Changing a minibinder against TsaE, round by round

The target was TsaE, a tRNA threonylcarbamoyladenosine biosynthesis protein from Candidatus Yanofskybacteria.

Target sequence: MLFGSSPLYMLRLAMIYRTKGAKETKDLAKKILNKIDRPNPKKGLVVALEGELGAGKTTFVQGLARAFKIRTKLKSPTFSLIKHYEIPQSKNFKILYHIDCYRLKDHRDLAVLGVKDILASPENIILIEWSDRIRPILPKKLIKIHIDHISQNERKLSINFY

Starting binder sequence: DEDEEEEEELDALLDFILEDARDAARSGRRITARVTIRLSDGTEVEVIMEFPLPPERIEELIREAIEAAR

Here is the predicted structure of the unmutated complex.
Amino acid sequence: MLFGSSPLYMLRLAMIYRTKGAKETKDLAKKILNKIDRPNPKKGLVVALEGELGAGKTTFVQGLARAFKIRTKLKSPTFSLIKHYEIPQSKNFKILYHIDCYRLKDHRDLAVLGVKDILASPENIILIEWSDRIRPILPKKLIKIHIDHISQNERKLSINFY
Amino acid sequence: DEDEEEEEELDALLDFILEDARDAARSGRRITARVTIRLSDGTEVEVIMEFPLPPERIEELIREAIEAAR
């Protein structure tokens, strides 16, 4: 309505943030959660995390867990592949799945773990590290977060909404 | 009806961006938004906004990009 009689539609949005220190990165995670916690999803919400080791992915995940009020400290499930956590406080999500594809060659290594059902359930938010390893099974609509360090305490977070 | 693509109206996008614009103004933090918009004729227009930015400039930038694409 702001632009004439016909609505305009967003195809893609990329937001680029800079943070100075772990606290700002955790605060950003809470802000992003508030933006993505929407009513009536048809499928699980995929959040793909990318970035070098040490770039700040763990700090961001800790911020998400805090925002969800998950009491268990989330650790990347590199060897177990998948972990899940019940979410005590959220409008629309009940379970957070944390998947780490670091050790996978491709998506077929996940077939036996029921990942298709996990991705299909609208009560799930699915946090995936190293998601390029499983690109063929990723949904077209997802959130991709790439974290780069700019300096020792500064990070660049590119948040892409597809 | 299995994998329908969902698109958001630009008005909802503006609300989404305005929160960050206010945060950028308060904190002095630079934020960049890159938005791809589909017009009614199928044309795709890209708008790049760097915050802090006055809220009225957001609508102006989108309008200017649409007009430039015509």
């Amino acid at each position: 309505m702001l632009f004439g009689s016909s609505p305009l539609y967003m195809l893609r949005l990329a937001m680029i943030y800079r943070t100075k220190g772990a606290k700002e990165t955790k605060d950003l995670a809470k802000k992003i959660l508030n933006k993505i916690d929407r009513p009536n999803p048809k499928k699980g919400l995929v959040v793909a995390l990318e970035g070098e080791l040490g770039a700040g992915k763990t700090t961001f995940v800790q911020g998400l867990a805090r925002a969800f009020k998950i009491r268990t400290k989330l650790k990347s499930p590199t060897f177990s592949l998948i972990k899940h956590y019940e979410i005590p406080q959220s409008k629309n999500f009940k379970i957070l799945y944390h998947i780490d594809c670091y050790r996978l060659k491709d998506h077929r290594d996940l077939a036996v773990l029921g990942v298709k059902d996990i991705l299909a359930s609208p009560e799930n938010i699915i946090l995936i590290e190293w998601s390029d390893r499983i690109r063929p099974i990723l949904p077209k609509k997802l959130i991709k977060i790439h974290i780069d360090h700019i300096s020792q305490n500064e990070r660049k977070l590119s948040i892409n909404f597809y | 009806d299995e994998d329908e693509e969902e698109e958001e109206e630009l008005d909802a996008l503006l609300d989404f961006i305005l929160e960050d614009a206010r945060d950028a103004a308060r904190s002095g933090r630079r934020i960049t938004a890159r938005v791809t918009i589909r017009l009614s004729d199928g044309t795709e227009v890209e708008v790049i906004m760097e915050f802090p930015l006055p809220p009225e400039r957001i609508e102006e930038l989108i309008r200017e990009a649409i007009e430039a694409a015509r």

All structures and outcomes here are computed predictions, and none was checked by experiment.

Round 1 tried E4D+R63H. In the binder's first helix, Glu4 had no steady partner, while Arg63 in the second helix lay against target Phe3. The variant scored level with the starting design, which was kept. Neither new residue held a contact, so the touch on Phe3 appeared dispensable.

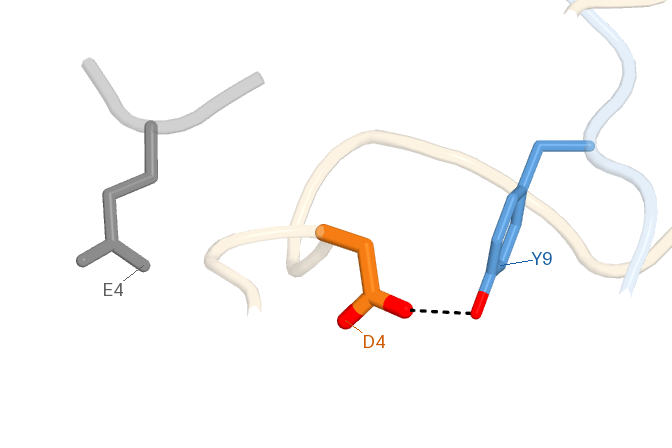
E4D near target Tyr9, with the old binder laid onto the new pose, the old side chain gray, the new one orange and target residues blue. In every panel, a dashed line is a polar contact in that particular model; a bond that most other predictions lack is treated as absent in the text.

Round 2 made two changes in the first helix, D11E+F16E. Asp11 had hydrogen-bonded to the backbone of target Met1 and touched Leu2. Phe16 had rested against target Leu13, Lys35 and Phe161, with a backbone hydrogen bond to that lysine. The pair was expected to hurt badly, and no reliable pose emerged. Putting a charge on a largely hydrophobic patch was a plausible cause, though the longer side chain at 11 may have contributed.

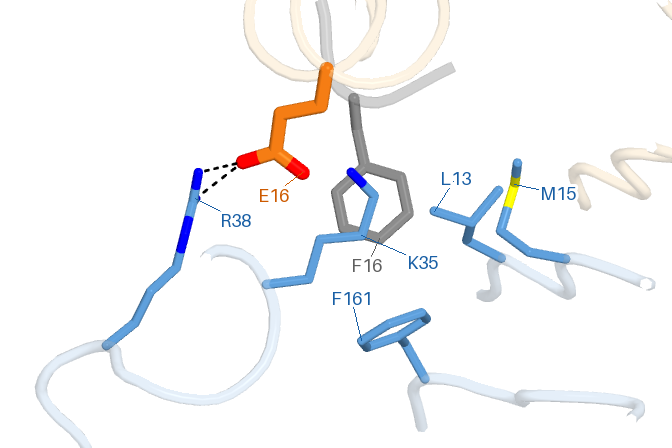
F16E among target Leu13, Met15, Lys35 and Phe161.

Round 3 combined F16I+R38K, replacing the same aromatic ring and an arginine in the binder's first strand, which had paired its backbone with target Tyr9 and touched Leu11. This version scored below the starting design. Lys38 preserved both interactions, whereas Ile16 kept target Leu13 and Phe161 but lost Lys35. That suggested position 16 needed the ring's reach as well as its hydrophobicity.

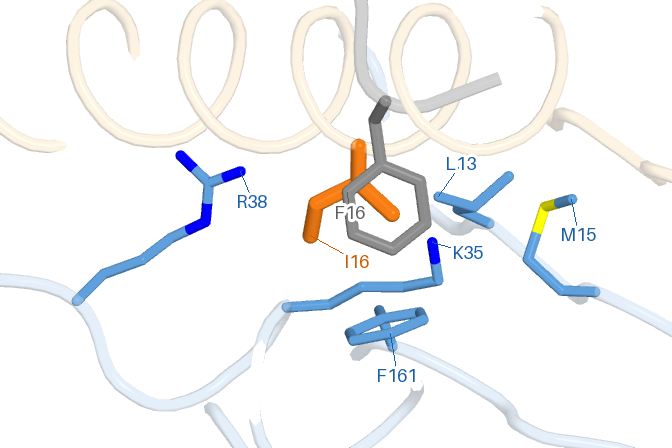
F16I with target Leu13, Met15, Lys35 and Phe161.

In round 4 came E7W+D20Y+R38D. Binder Glu7 had touched target Tyr9, and Arg38 had made the strand contacts just described. Asp20, in the first helix, had met target Met15, hydrogen-bonded to Tyr17 and formed salt bridges with Lys31 and Lys35. The result was expected to be a far weaker binder and could not be placed with confidence. Tyrosine cannot replace those salt bridges, but the other two changes were also drastic.

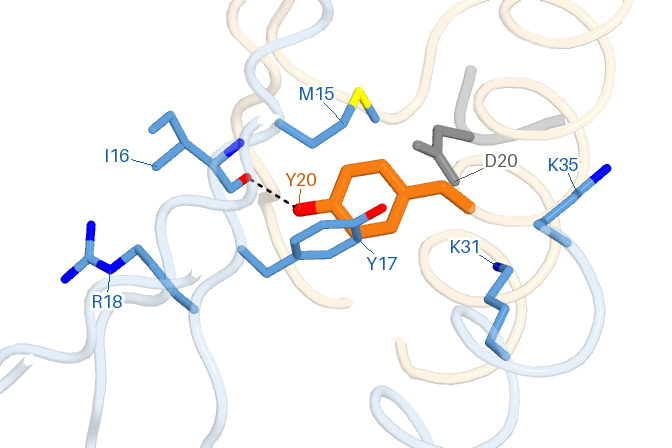
D20Y beside target Met15, Tyr17, Lys31 and Lys35.

Round 5 tested F16N+E59S, exchanging the binder's ring at target Leu13 and Phe161 along with a second-helix glutamate that had touched target Leu2. These changes were expected to hurt, and the pose was uncertain. A small polar asparagine probably covered the hydrophobic patch poorly, although its effect could not be separated from that of Ser59.

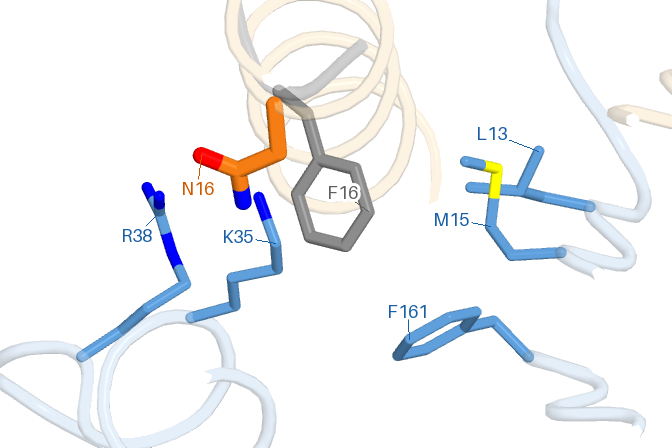
F16N near target Leu13, Met15, Lys35 and Phe161.

Round 6 used E4D+E7A, near the beginning of the first helix, where Glu4 had no lasting contact and Glu7 leaned on target Tyr9. No real difference was predicted, and the starting design stayed. Ala7 still reached the tyrosine, so the acidic group there seemed unnecessary.

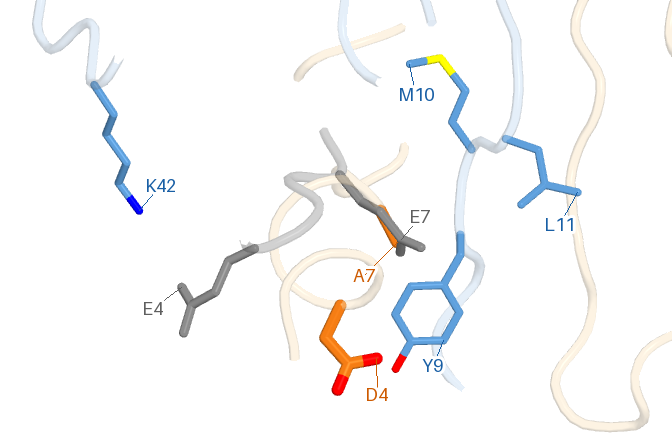
E7A and E4D with target Tyr9, Met10, Leu11 and Lys42.

Round 7 introduced E6K+L13I+R29Q. In the binder, Glu6 had only grazed target Lys42 and Lys141, Leu13 had packed against target Met10 and Leu13, and the loop residue Arg29 had sat near the like charge of target Lys31. The variant scored about even with the start and was set aside. Lys6 reached target Tyr9, Ile13 kept the leucine's partners, and Gln29 removed the positive charge. Any repulsion at 29 was perhaps too mild to matter.

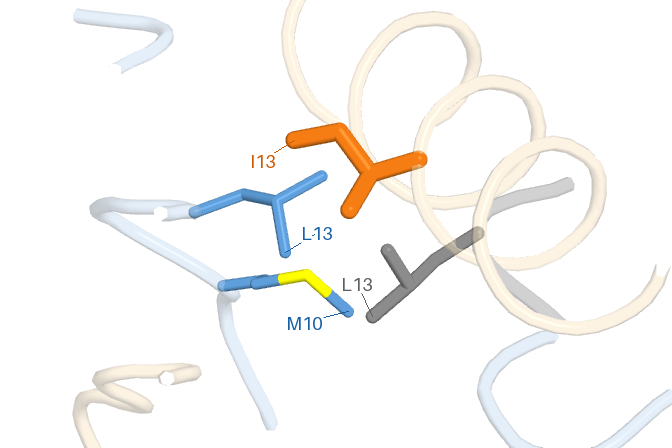
L13I against target Met10 and Leu13.

Round 8 brought E6N+I37L+R38M. Binder Glu6 had been at the fringe of the interface, Ile37 had brushed target Leu8 and Tyr9, and Arg38 had paired with Tyr9 and touched Leu11. The changes were expected neither to help nor to hurt, and were dropped. Asn6 met target Tyr9 and Leu37 met Met10. Binder Met38 retained the backbone hydrogen bond, a link that does not depend on a charged side chain.

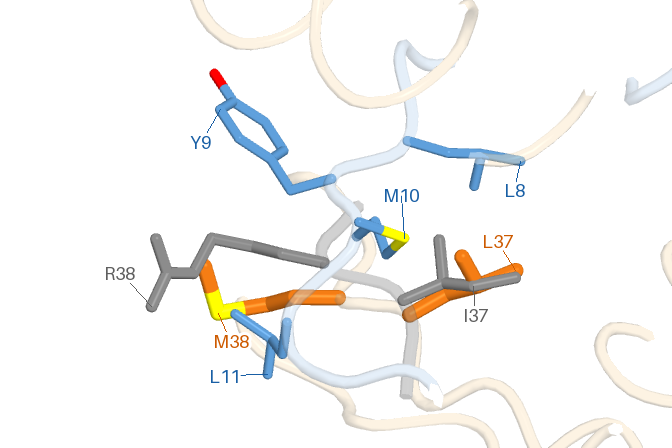
R38M and I37L along target Leu8, Tyr9, Met10 and Leu11.

Round 9 paired D20L+E44Q. Binder Asp20 had engaged target Met15, Tyr17, Lys31 and Lys35, while Glu44, in the second strand, had touched target Leu11 and formed a salt bridge with Arg12. The variant scored far below the starting design and had no dependable pose. Both changes removed an acid facing a positive target residue, so either or both may have been responsible.

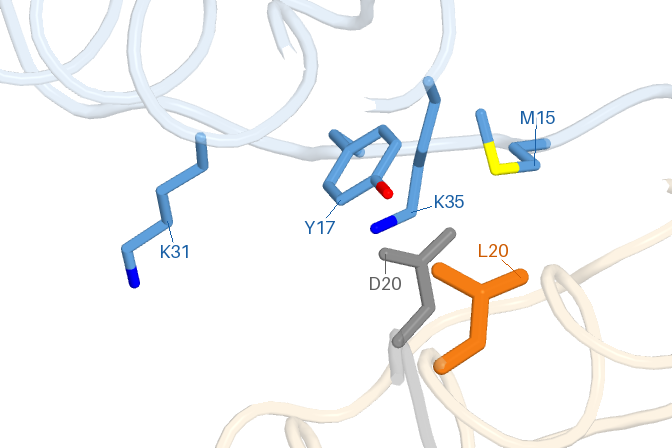
D20L facing target Met15, Tyr17, Lys31 and Lys35.

Round 10 applied L13V+L39A+S40P. Binder Leu13 had lain on target Met10 and Leu13. Leu39, at the end of the first strand, had skimmed target Leu8, and Ser40 in the following loop had no regular partner. This design was expected to be a much stronger binder and became the best design so far.

The pose shifted. Binder Val13, Glu9 and Leu10 now met target Leu11, Pro40 rested on Leu8, and Phe16 added Met15, while Ala39 made only glancing contact. Binder Thr36 gave up its backbone hydrogen bond to target Leu11. Two smaller side chains and a stiffer loop may have let the surfaces settle together differently, but no single change could be credited.

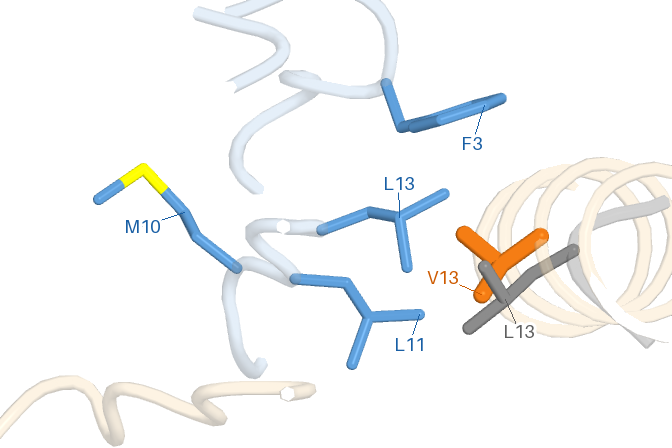
L13V with target Phe3, Met10, Leu11 and Leu13.

Round 11 added E6Q+R34K to that design. In the shifted pose, binder Glu6 had touched target Leu8 and Tyr9, and Arg34 in the first strand had lain against target Ala14, pairing with its backbone. The pair was expected to help, and was carried forward in the new best design so far. Lys34 kept the same contacts, while Gln6 hydrogen-bonded to target Ser6 and the backbone of Tyr9. An amide can donate hydrogen bonds as well as accept them, unlike a carboxylate, which made Gln6 the likelier contributor.

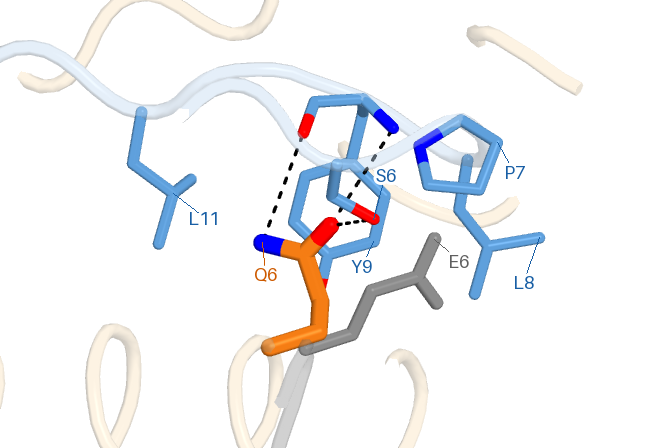
E6Q beside target Ser6, Pro7, Leu8 and Tyr9.

Round 12 altered the first strand with A33T+I37M. Ala33 had sat against target Met15, and Ile37 against Tyr9 and Leu11. The variant scored far below the best design so far, with no trustworthy placement. Threonine may have crowded the methionine, or a flexible side chain at 37 may have supported the strand less well than a branched one.

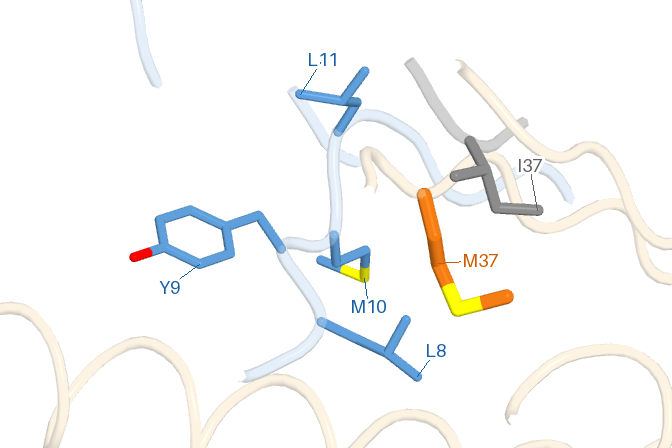
I37M near target Leu8, Tyr9, Met10 and Leu11.

Round 13 tried Q6N+R29K. Binder Gln6 had bonded to target Ser6 and Tyr9, and Arg29 had remained close to target Lys31. Predicted binding was essentially unchanged, so neither was adopted. Lys29 only grazed target Glu24. The shorter Asn6 lost Ser6 but kept the bond to the Tyr9 backbone, hinting that this was the more useful of the two.

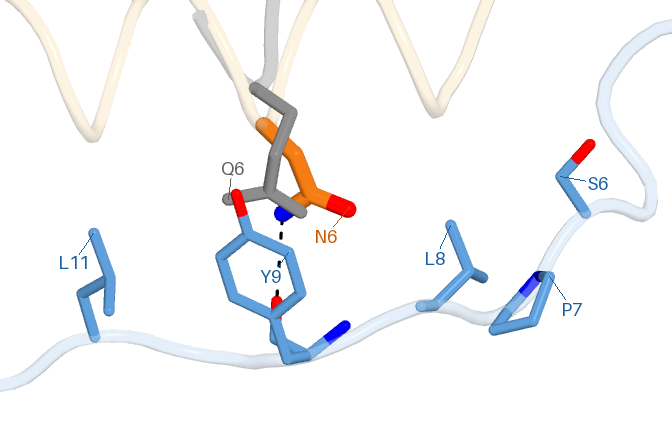
Q6N beside target Ser6, Pro7, Leu8 and Tyr9.

Round 14 combined D20I+V35Y. Binder Asp20 had still held target Met15, Tyr17 and Lys35, while Val35 in the first strand had lightly touched target Leu11, Arg12 and Leu13. A much weaker binder was expected, and its position on the target was unresolved. As in rounds 4 and 9, losing the aspartate's polar bonds was a likely cause, though a bulky Tyr35 might also have fitted poorly.

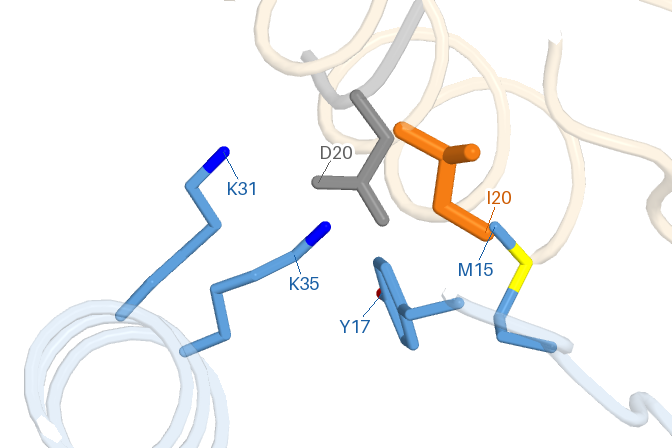
D20I near target Met15, Tyr17, Lys31 and Lys35, with the variant laid onto the earlier design's pose.

Round 15 made E2P+K34R. Glu2, at the binder's tip, had touched target Pro7, and Lys34 had paired with target Ala14. The variant scored on a par with the best design so far, which stood. Pro2 met target Ser5, and Arg34 kept the backbone bond. The tolerated return to arginine further pointed to Gln6 as the source of the gain in round 11.

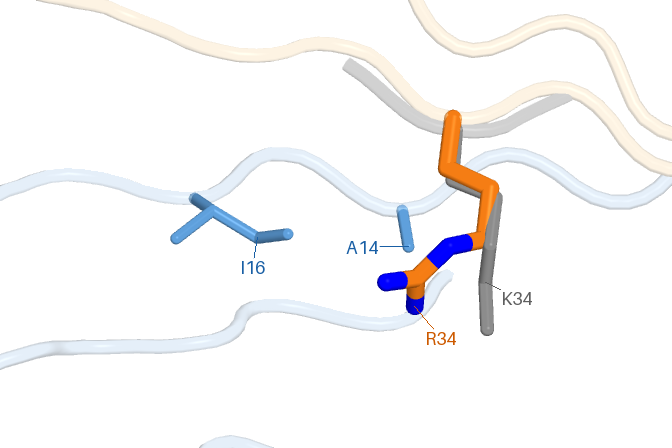
K34R next to target Ala14 and Ile16.

Round 16 tested E2D+V35L, at the binder glutamate touching target Pro7 and the valine skirting target Leu11 to Leu13. The predicted effect was negligible, and the changes were not kept. Asp2 met target Leu8 and Leu35 packed against target Leu13, while binder Gln6 lost its bond to Ser6. There seemed to be room for a somewhat larger side chain at 35, without a clear benefit.

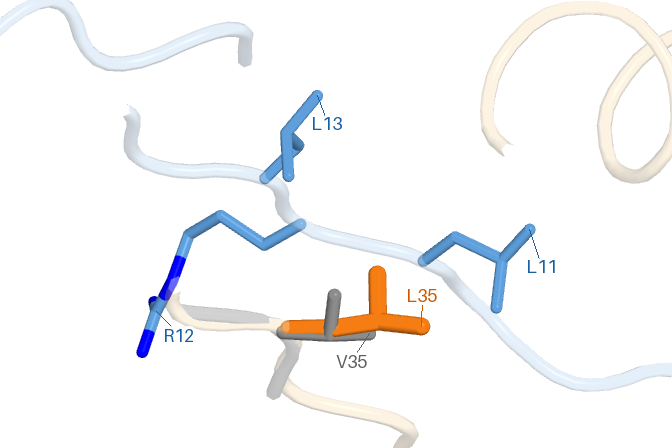
V35L alongside target Leu11, Arg12 and Leu13.

Round 17 replaced two binder loop arginines through R29S+R30A. Arg29 had been near target Lys31, and Arg30 had brushed target Ile16, Tyr17 and Arg18. The variant scored much like the best design so far and did not displace it. Ser29 had no steady contact and Ala30 remained peripheral, suggesting that these charges mattered little.

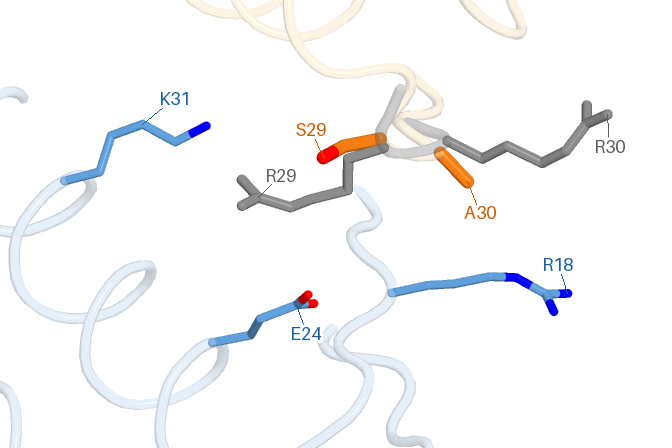
R30A and R29S near target Arg18, Glu24 and Lys31.

Round 18 tried Q6E+A33F. Binder Gln6 had hydrogen-bonded to target Ser6 and Tyr9, and Ala33 had fitted against target Met15. Together they were expected to hurt severely. Glu6 lost both bonds. Phe33 reached target Leu13 as well as Met15, but binder Asp20 stopped packing against target Tyr17. The ring may have pushed the surfaces apart, compounding the loss of the amide.

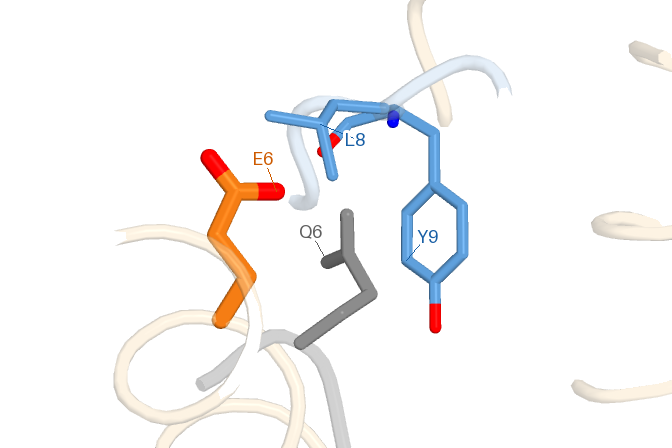
Q6E near target Leu8 and Tyr9, with the old binder laid onto the new pose.

The best design overall came from round 11 and carried E6Q+L13V+R34K+L39A+S40P. It had a confidently predicted interface and was expected to be a far stronger binder than the start.

Final binder sequence: DEDEEQEEELDAVLDFILEDARDAARSGRRITAKVTIRAPDGTEVEVIMEFPLPPERIEELIREAIEAAR

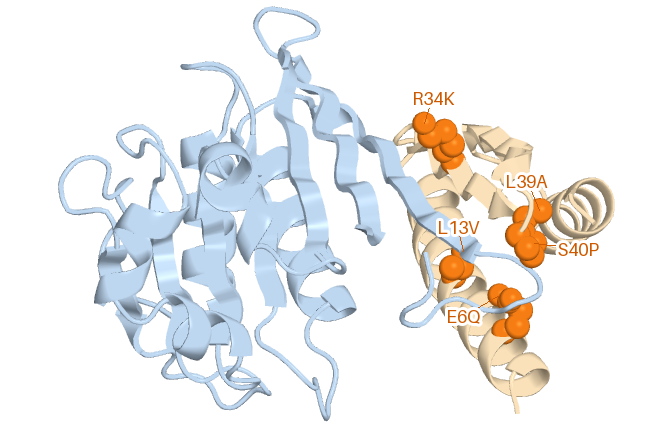
The final complex, with the target pale blue, the binder pale orange and side chains that differ from the start as orange spheres.

The predictions favored a binder that paired a strand with the target's edge, through backbone bonds from binder residues 32, 34, 36 and 38 to target Ile16, Ala14, Arg12 and Met10. Beside it, they favored a helix with an aromatic Phe16 over target Leu13, Met15 and Phe161, an acidic Asp20 at target Tyr17 and Lys35, and an amide at position 6 bonding to the backbone of target Tyr9. Binder Val13, Ala39 and Pro40 were favored as a set, while positions 2, 4, 29 and 30 tolerated substitution.

The designs that fared worse had lost the ring at 16, lost the acid at 20, or grown larger than alanine at 33. Each of those changes came with others, so the evidence was circumstantial, but all three looked best avoided against this target.